Engineer: The target is a threonyl/alanyl tRNA synthetase SAD domain-containing protein from Odoribacteraceae: MEQEIQLNAHNKQEYPPMHTAEHLLNSQMVKYFHCERSFSAHIEKKKSKCDYHFKTAPAAEDIAMVEQAVNDIIQQNINVEEIFYPIEQVPASINLTRLPEPGIKTIRVIRIGDYDQCACIGQHVTNTAEIGTFRVISFDFNDGVLRIRFKLQTEEQKNKRE

The starting nanobody, numbered sequentially along its chain, is: EVQLVESGGGVVQPGGSLRLSCAASGFTFSPKVEYWYRQAAGIERELIASIGLVGNPKYVDSVKGRFTISRDNSENTMYLQMNSLRAEDTGLYYCAADRFLGLPTPENLYWGQGTLVTVSS

Predicted starting complex, target first:
Amino acid sequence: MEQEIQLNAHNKQEYPPMHTAEHLLNSQMVKYFHCERSFSAHIEKKKSKCDYHFKTAPAAEDIAMVEQAVNDIIQQNINVEEIFYPIEQVPASINLTRLPEPGIKTIRVIRIGDYDQCACIGQHVTNTAEIGTFRVISFDFNDGVLRIRFKLQTEEQKNKRE
Amino acid sequence: EVQLVESGGGVVQPGGSLRLSCAASGFTFSPKVEYWYRQAAGIERELIASIGLVGNPKYVDSVKGRFTISRDNSENTMYLQMNSLRAEDTGLYYCAADRFLGLPTPENLYWGQGTLVTVSS
Repeated sequence: MEQEIQLNAHNKQEYPPMHTAEHLLNSQMVKYFHCERSFSAHIEKKKSKCDYHFKTAPAAEDIAMVEQAVNDIIQQNINVEEIFYPIEQVPASINLTRLPEPGIKTIRVIRIGDYDQCACIGQHVTNTAEIGTFRVISFDFNDGVLRIRFKLQTEEQKNKRE
Repeated sequence: EVQLVESGGGVVQPGGSLRLSCAASGFTFSPKVEYWYRQAAGIERELIASIGLVGNPKYVDSVKGRFTISRDNSENTMYLQMNSLRAEDTGLYYCAADRFLGLPTPENLYWGQGTLVTVSS
């Protein structure tokens, strides 16, 4: 592995509040729409986006309900657990087709209470209280792809500007 | 009090059809994710179909094309239309619903009591 690749992956992975928020977004998108988890994501400190395969554009009210559901979960102050499974013991519900390396024997699973679990190699908060307020900035639908853009707000940011 | 009540089970010949119903009451929230599970003798209860918050269904491979899940939110009733029934479809059929929008483990679901479906000649 090249040093540049490690540094770039490390930098993107070092904003755990946003990465954990992405997992919660995926969990609620799957629950609300029965879609698959996002197939592409760009997770950054200030603004992030997730892409989903959709057949038709969702209603704005449904996206707003997903936003609220994510915040309701965050406010429960849930521990975020890291669990390592031998690959033959991974729960069947966990999708392993997107792992980057064939022949992996141990799978790292991130579990957020009773709301989500999935295989993941990135960094996360240890409790959802560290995330702040989840906000959908915008979404658009084009040619079977729904893109959702989102950010996190702290109490300080809410007081200064919206 | 939350209740889920299944009905429509019975005895049918192979190739036959049945329609199961699940009447829901007592929920303080809506919409909800709802499920059909089945349990054959000596086997763990298995998920076979689900219907999402906006009415989109999912199925396991063994029932795709033969079973159809649907829901009437105004009647708080979910249905499972089962066509082309086979002997291996014999079992106790449960409806279930999320207690909250989380992982659908048995303890996180409300359950009905089940309705028996027997496919035999």

Analyst: All structures and binding effects here are computed, not measured.

Engineer: Binder Y35, in CDR1, hydrogen-bonds to target K31. Is Y35R likely to reinforce the interaction?

Analyst: No, it is predicted to undermine it badly. No reliable binding pose emerges, possibly because arginine puts a positive charge beside the target's lysine.

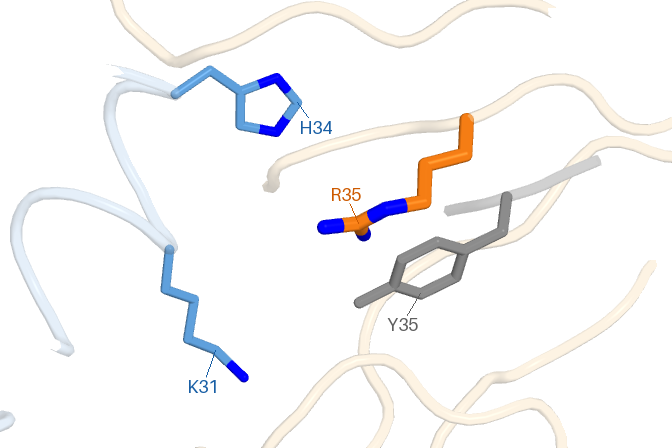
Y35R near target K31 and H34, with the old side chain gray, the new one orange and target residues blue. Each close-up shows one of several predicted models, with close polar atoms joined by dashes; the text follows the consensus of the predictions, so the two can differ.

Engineer: In CDR2, V54 rests against target F33 and shares a backbone hydrogen bond with target Y32. Does V54Y outperform the starting design?

Analyst: Yes, it is predicted to bind better and becomes the current lead. The tyrosine packs against target F33 and P58 and hydrogen-bonds to D62 and the A59 backbone, so its reach and polar tip probably help. The pose also shifts: binder V33 and L53 gain packing, while binder N56 and F100 lose contacts.

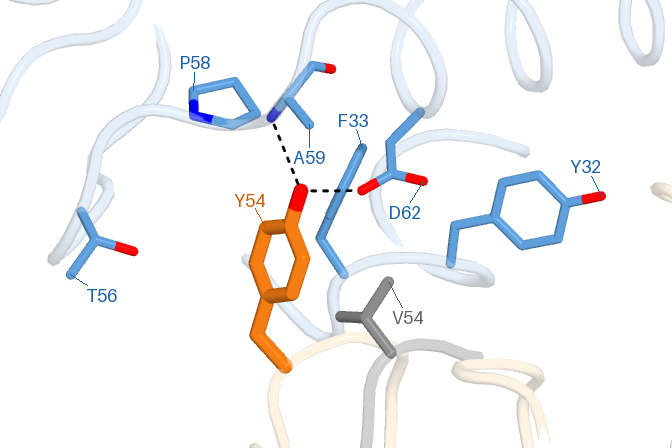
V54Y with target Y32, F33, P58, A59 and D62.

Engineer: D98, in CDR3, forms a salt bridge with target K31. Would you expect D98T to loosen the binder's hold?

Analyst: Yes, the predicted hold loosens sharply, and no convincing complex forms. Neutral threonine cannot supply the charge pairing, which likely anchors this loop.

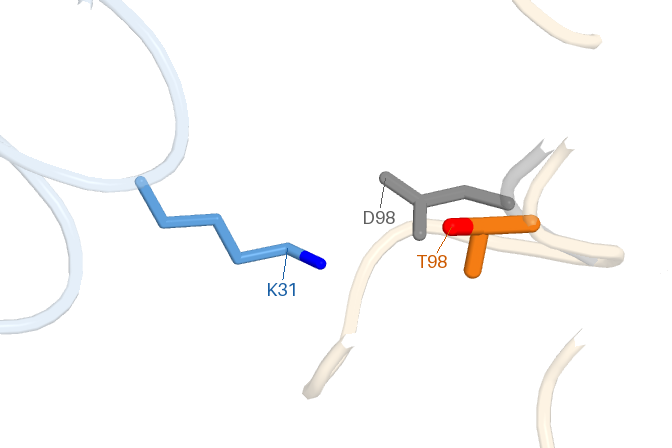
D98T laid onto the earlier pose, beside target K31.

Engineer: In the current lead, Y35 hydrogen-bonds to target K31, and CDR2's S50 to target H34. Is Y35E+S50N likely to strengthen the interaction?

Analyst: No, modelled binding is far weaker, with no dependable pose. Either hydrogen bond may be disrupted, but this step cannot separate the two substitutions.

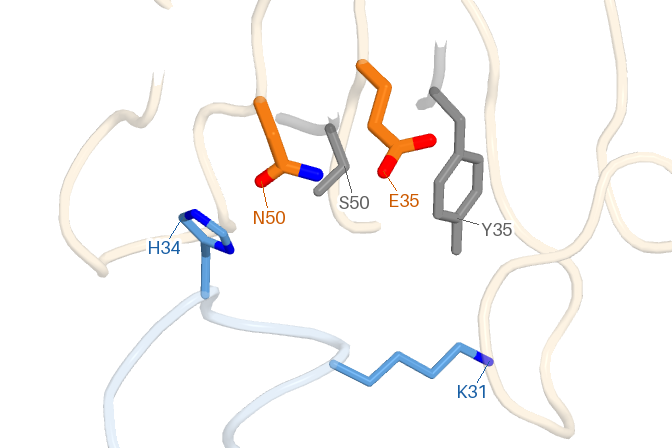
Y35E+S50N with target K31 and H34.

Engineer: The backbone of CDR2's G52 hydrogen-bonds to target H34. Does G52L beat the current lead?

Analyst: No, it is predicted to underperform severely. The binder has no clear placement, perhaps because a side chain here crowds a close backbone approach.

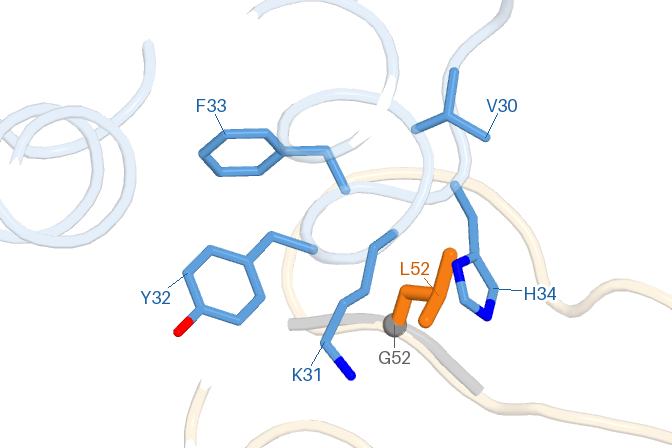
G52L laid onto the earlier pose, alongside target V30 through H34.

Engineer: Would S50N alone, replacing the serine that bonds to target H34, loosen the hold?

Analyst: Yes, the computed hold is much looser, again without a trustworthy pose. S50N is thus damaging by itself, perhaps because asparagine is too long for that hydrogen bond. The separate effect of Y35E remains unknown.

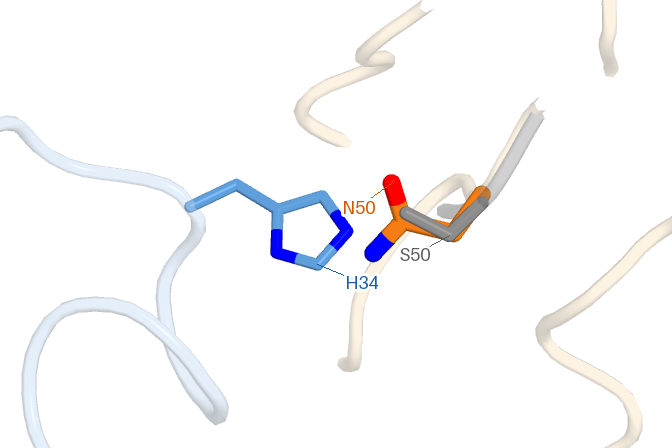
S50N laid onto the earlier pose, beside target H34.

Engineer: V33, in CDR1, lies against target Y32. Is V33W likely to reinforce binding?

Analyst: No, it is expected to undermine it greatly. No credible arrangement appears, and tryptophan may simply be too large for the space valine fills.

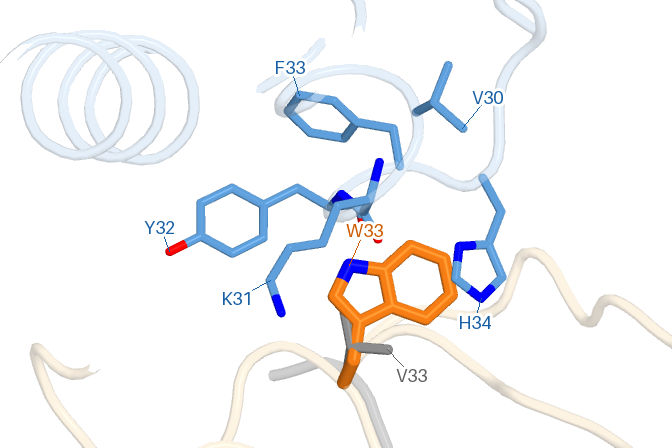
V33W laid onto the earlier pose, alongside target V30 through H34.

Engineer: Neither E34 in CDR1 nor L101 in CDR3 touches the target consistently in the current lead. Does E34M+L101H outperform it?

Analyst: Yes, by a wide predicted margin, and both substitutions carry forward. H101 hydrogen-bonds to target D72, and the binder's G102 backbone regains a bond to target K31. Histidine plausibly suits that acidic neighbor better than leucine does. M34 makes no stable contact but could act indirectly, so neither gets sole credit.

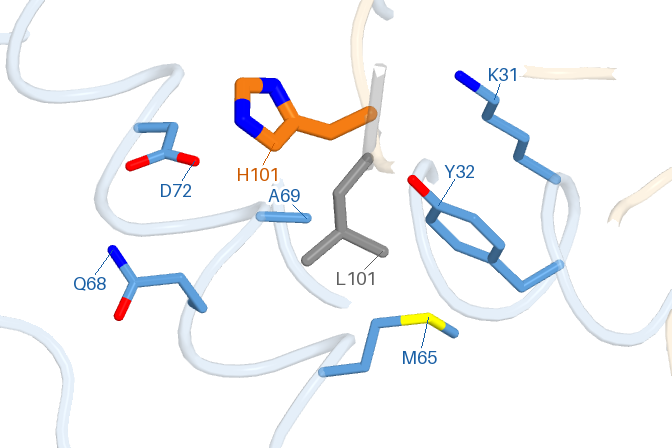
L101H with target K31, Y32, M65, A69 and D72.

Engineer: Binder Y54 now packs against target F33, F54, P58 and D62, and still bonds to D62 and the A59 backbone. Would you expect Y54F to loosen the hold?

Analyst: Yes, the modelled hold loosens greatly. The ring still meets target F33 and P58, and binder V33 picks up target K31, but both hydrogen bonds disappear. That suggests the hydroxyl supplies much of tyrosine's value.

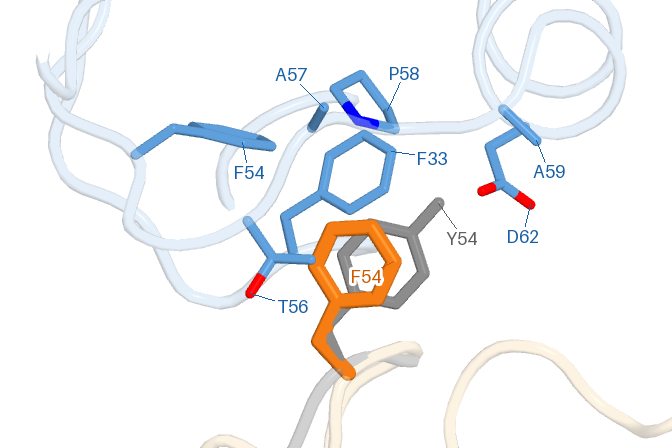
Y54F with target F33, F54, P58, A59 and D62.

Engineer: Binder P31, in CDR1, has no lasting contact with the target. Is P31K likely to reinforce the interaction?

Analyst: Yes, it is predicted to, and the substitution joins the current lead. The new lysine forms salt bridges with target E61 and D62, while binder H101 gains a hydrogen bond to target Y32. Matching that acidic patch with a positive charge probably explains the gain.

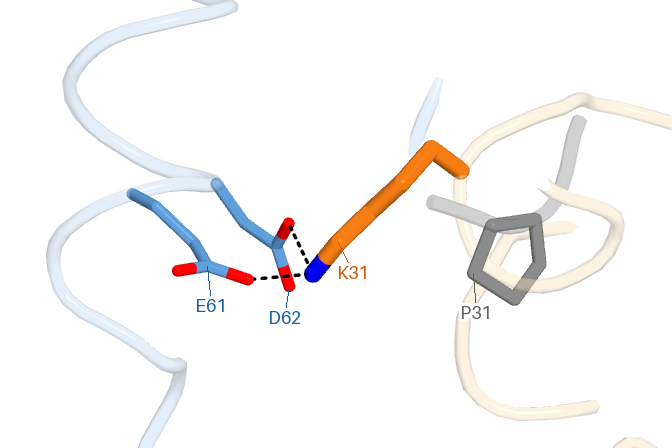
P31K with target E61 and D62.

Engineer: L103, in CDR3, sits against target D114 and Y115. Does L103K outperform the current lead?

Analyst: No, they are predicted to perform alike, so leucine stays. The lysine only grazes target K31 and Y115, suggesting that leucine's packing here contributes little.

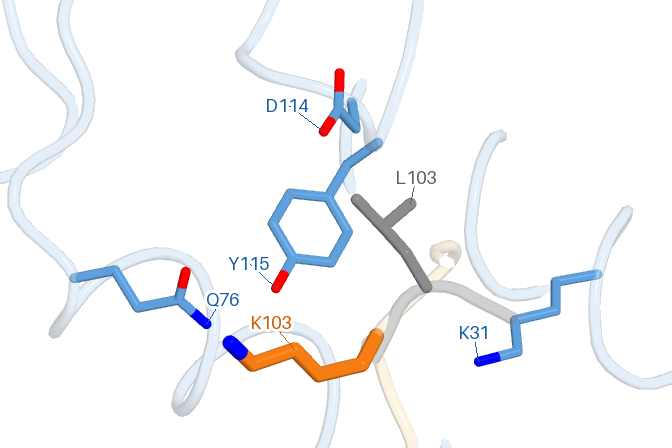
L103K with target K31, Q76, D114 and Y115.

Engineer: Y54I replaces the tyrosine that packs around target F33 and P58 and bonds to A59 and D62. Would it loosen the hold?

Analyst: Yes, the expected hold is looser. Isoleucine touches target F33 and F54 but loses P58 and both hydrogen bonds. Hydrophobic contact alone seems unable to match tyrosine, though the contacts don't explain why phenylalanine suffers the larger drop.

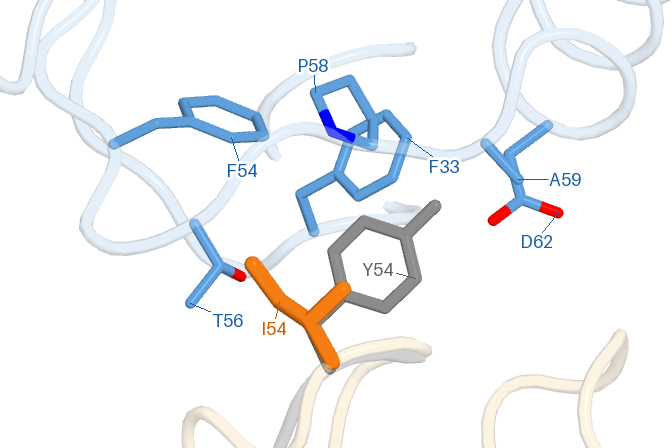
Y54I with target F33, F54, P58, A59 and D62.

Engineer: Is the interaction likely to be reinforced by D98W, which replaces the aspartate paired with target K31?

Analyst: No, predicted binding falls steeply. Tryptophan leans against that lysine, but the salt bridge goes, as does the backbone bond from binder G102. Together with D98T, this points to a need for negative charge here.

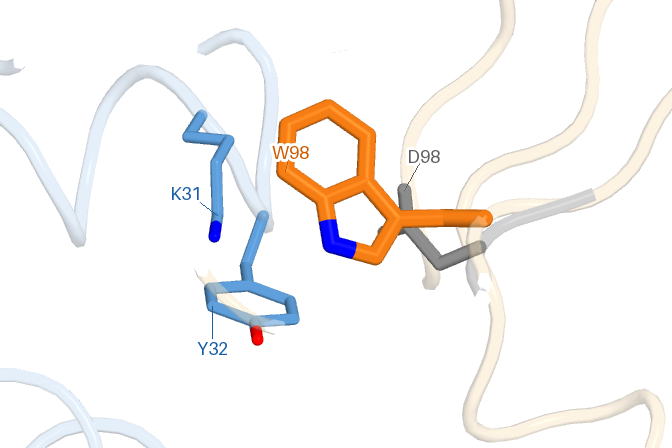
D98W with target K31 and Y32.

Engineer: Y54R puts arginine where the binder's tyrosine contacts target F33, F54, P58, A59 and D62. Does it bind better than the current lead?

Analyst: No, it is computed to bind far worse. Arginine forms a salt bridge with target D62 but gives up the hydrophobic packing. Binder K31 loses both its salt bridges and L53 its contact with target D62, although binder V33 and H101 gain contacts. The two positive side chains may compete for one acidic patch.

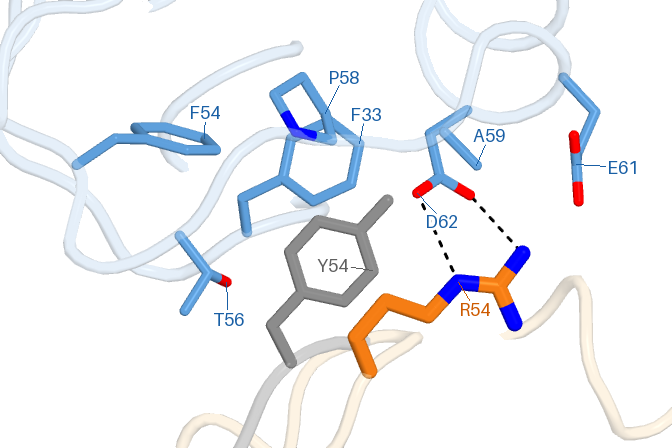
Y54R with target F33, F54, P58, E61 and D62.

Engineer: Binder G52 and G102 make backbone hydrogen bonds to target H34 and K31, respectively. Would you expect G52F+G102Y to loosen the hold?

Analyst: Yes, the predicted loss is large. F52 lies against target Y32, F33 and H34, while Y102 keeps its backbone bond and meets target Y115. Binder K31 and N56 gain contacts, but S50 loses its bond to target H34, and binder L53 and H101 lose some packing. Bulk at position 52 may displace its neighbors, consistent with G52L, though neither substitution is isolated here.

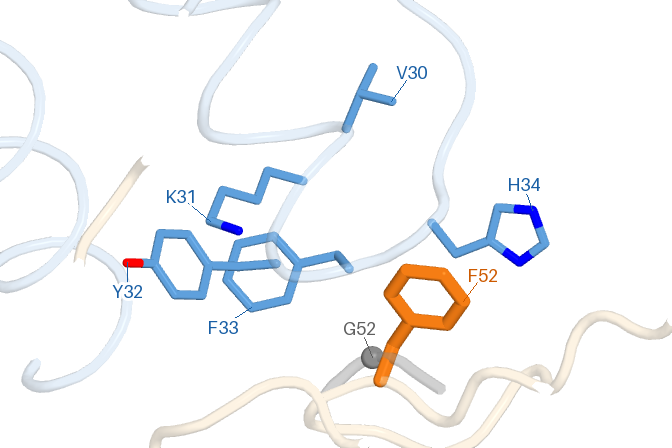
G52F alongside target V30 through H34.

Engineer: Which design ranks highest overall?

Analyst: The one carrying P31K+E34M+V54Y+L101H, which has a confidently modelled interface and is predicted to bind far better than the start: EVQLVESGGGVVQPGGSLRLSCAASGFTFSKKVMYWYRQAAGIERELIASIGLYGNPKYVDSVKGRFTISRDNSENTMYLQMNSLRAEDTGLYYCAADRFHGLPTPENLYWGQGTLVTVSS

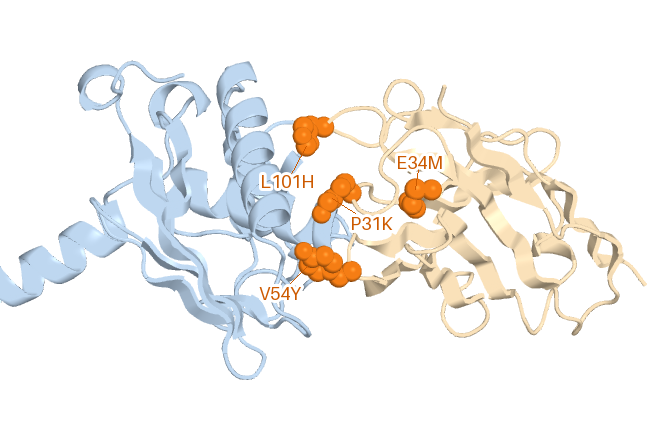
The whole final complex, with the target pale blue, the binder pale orange and side chains that differ from the start as orange spheres.

Engineer: What does this target want from a binder?

Analyst: The predictions favor tyrosine at binder position 54, with its ring against target F33, F54 and P58 and hydrogen bonds to A59 and D62. They also favor complementary charges: aspartate at 98 for target K31, and lysine at 31 for target E61 and D62. Histidine at 101, which ends up bonded to target Y32 and packed against M65 and A69, is supported only as a pair with binder M34.

Along target K31 through H34, the predictions favor keeping the binder's small V33, S50 and G52, together with Y35. Position 103 accepts either leucine or lysine. The changes to avoid are enlarging those small residues, removing the charge at 98, dropping the hydroxyl at 54, and placing arginine at 35 or 54.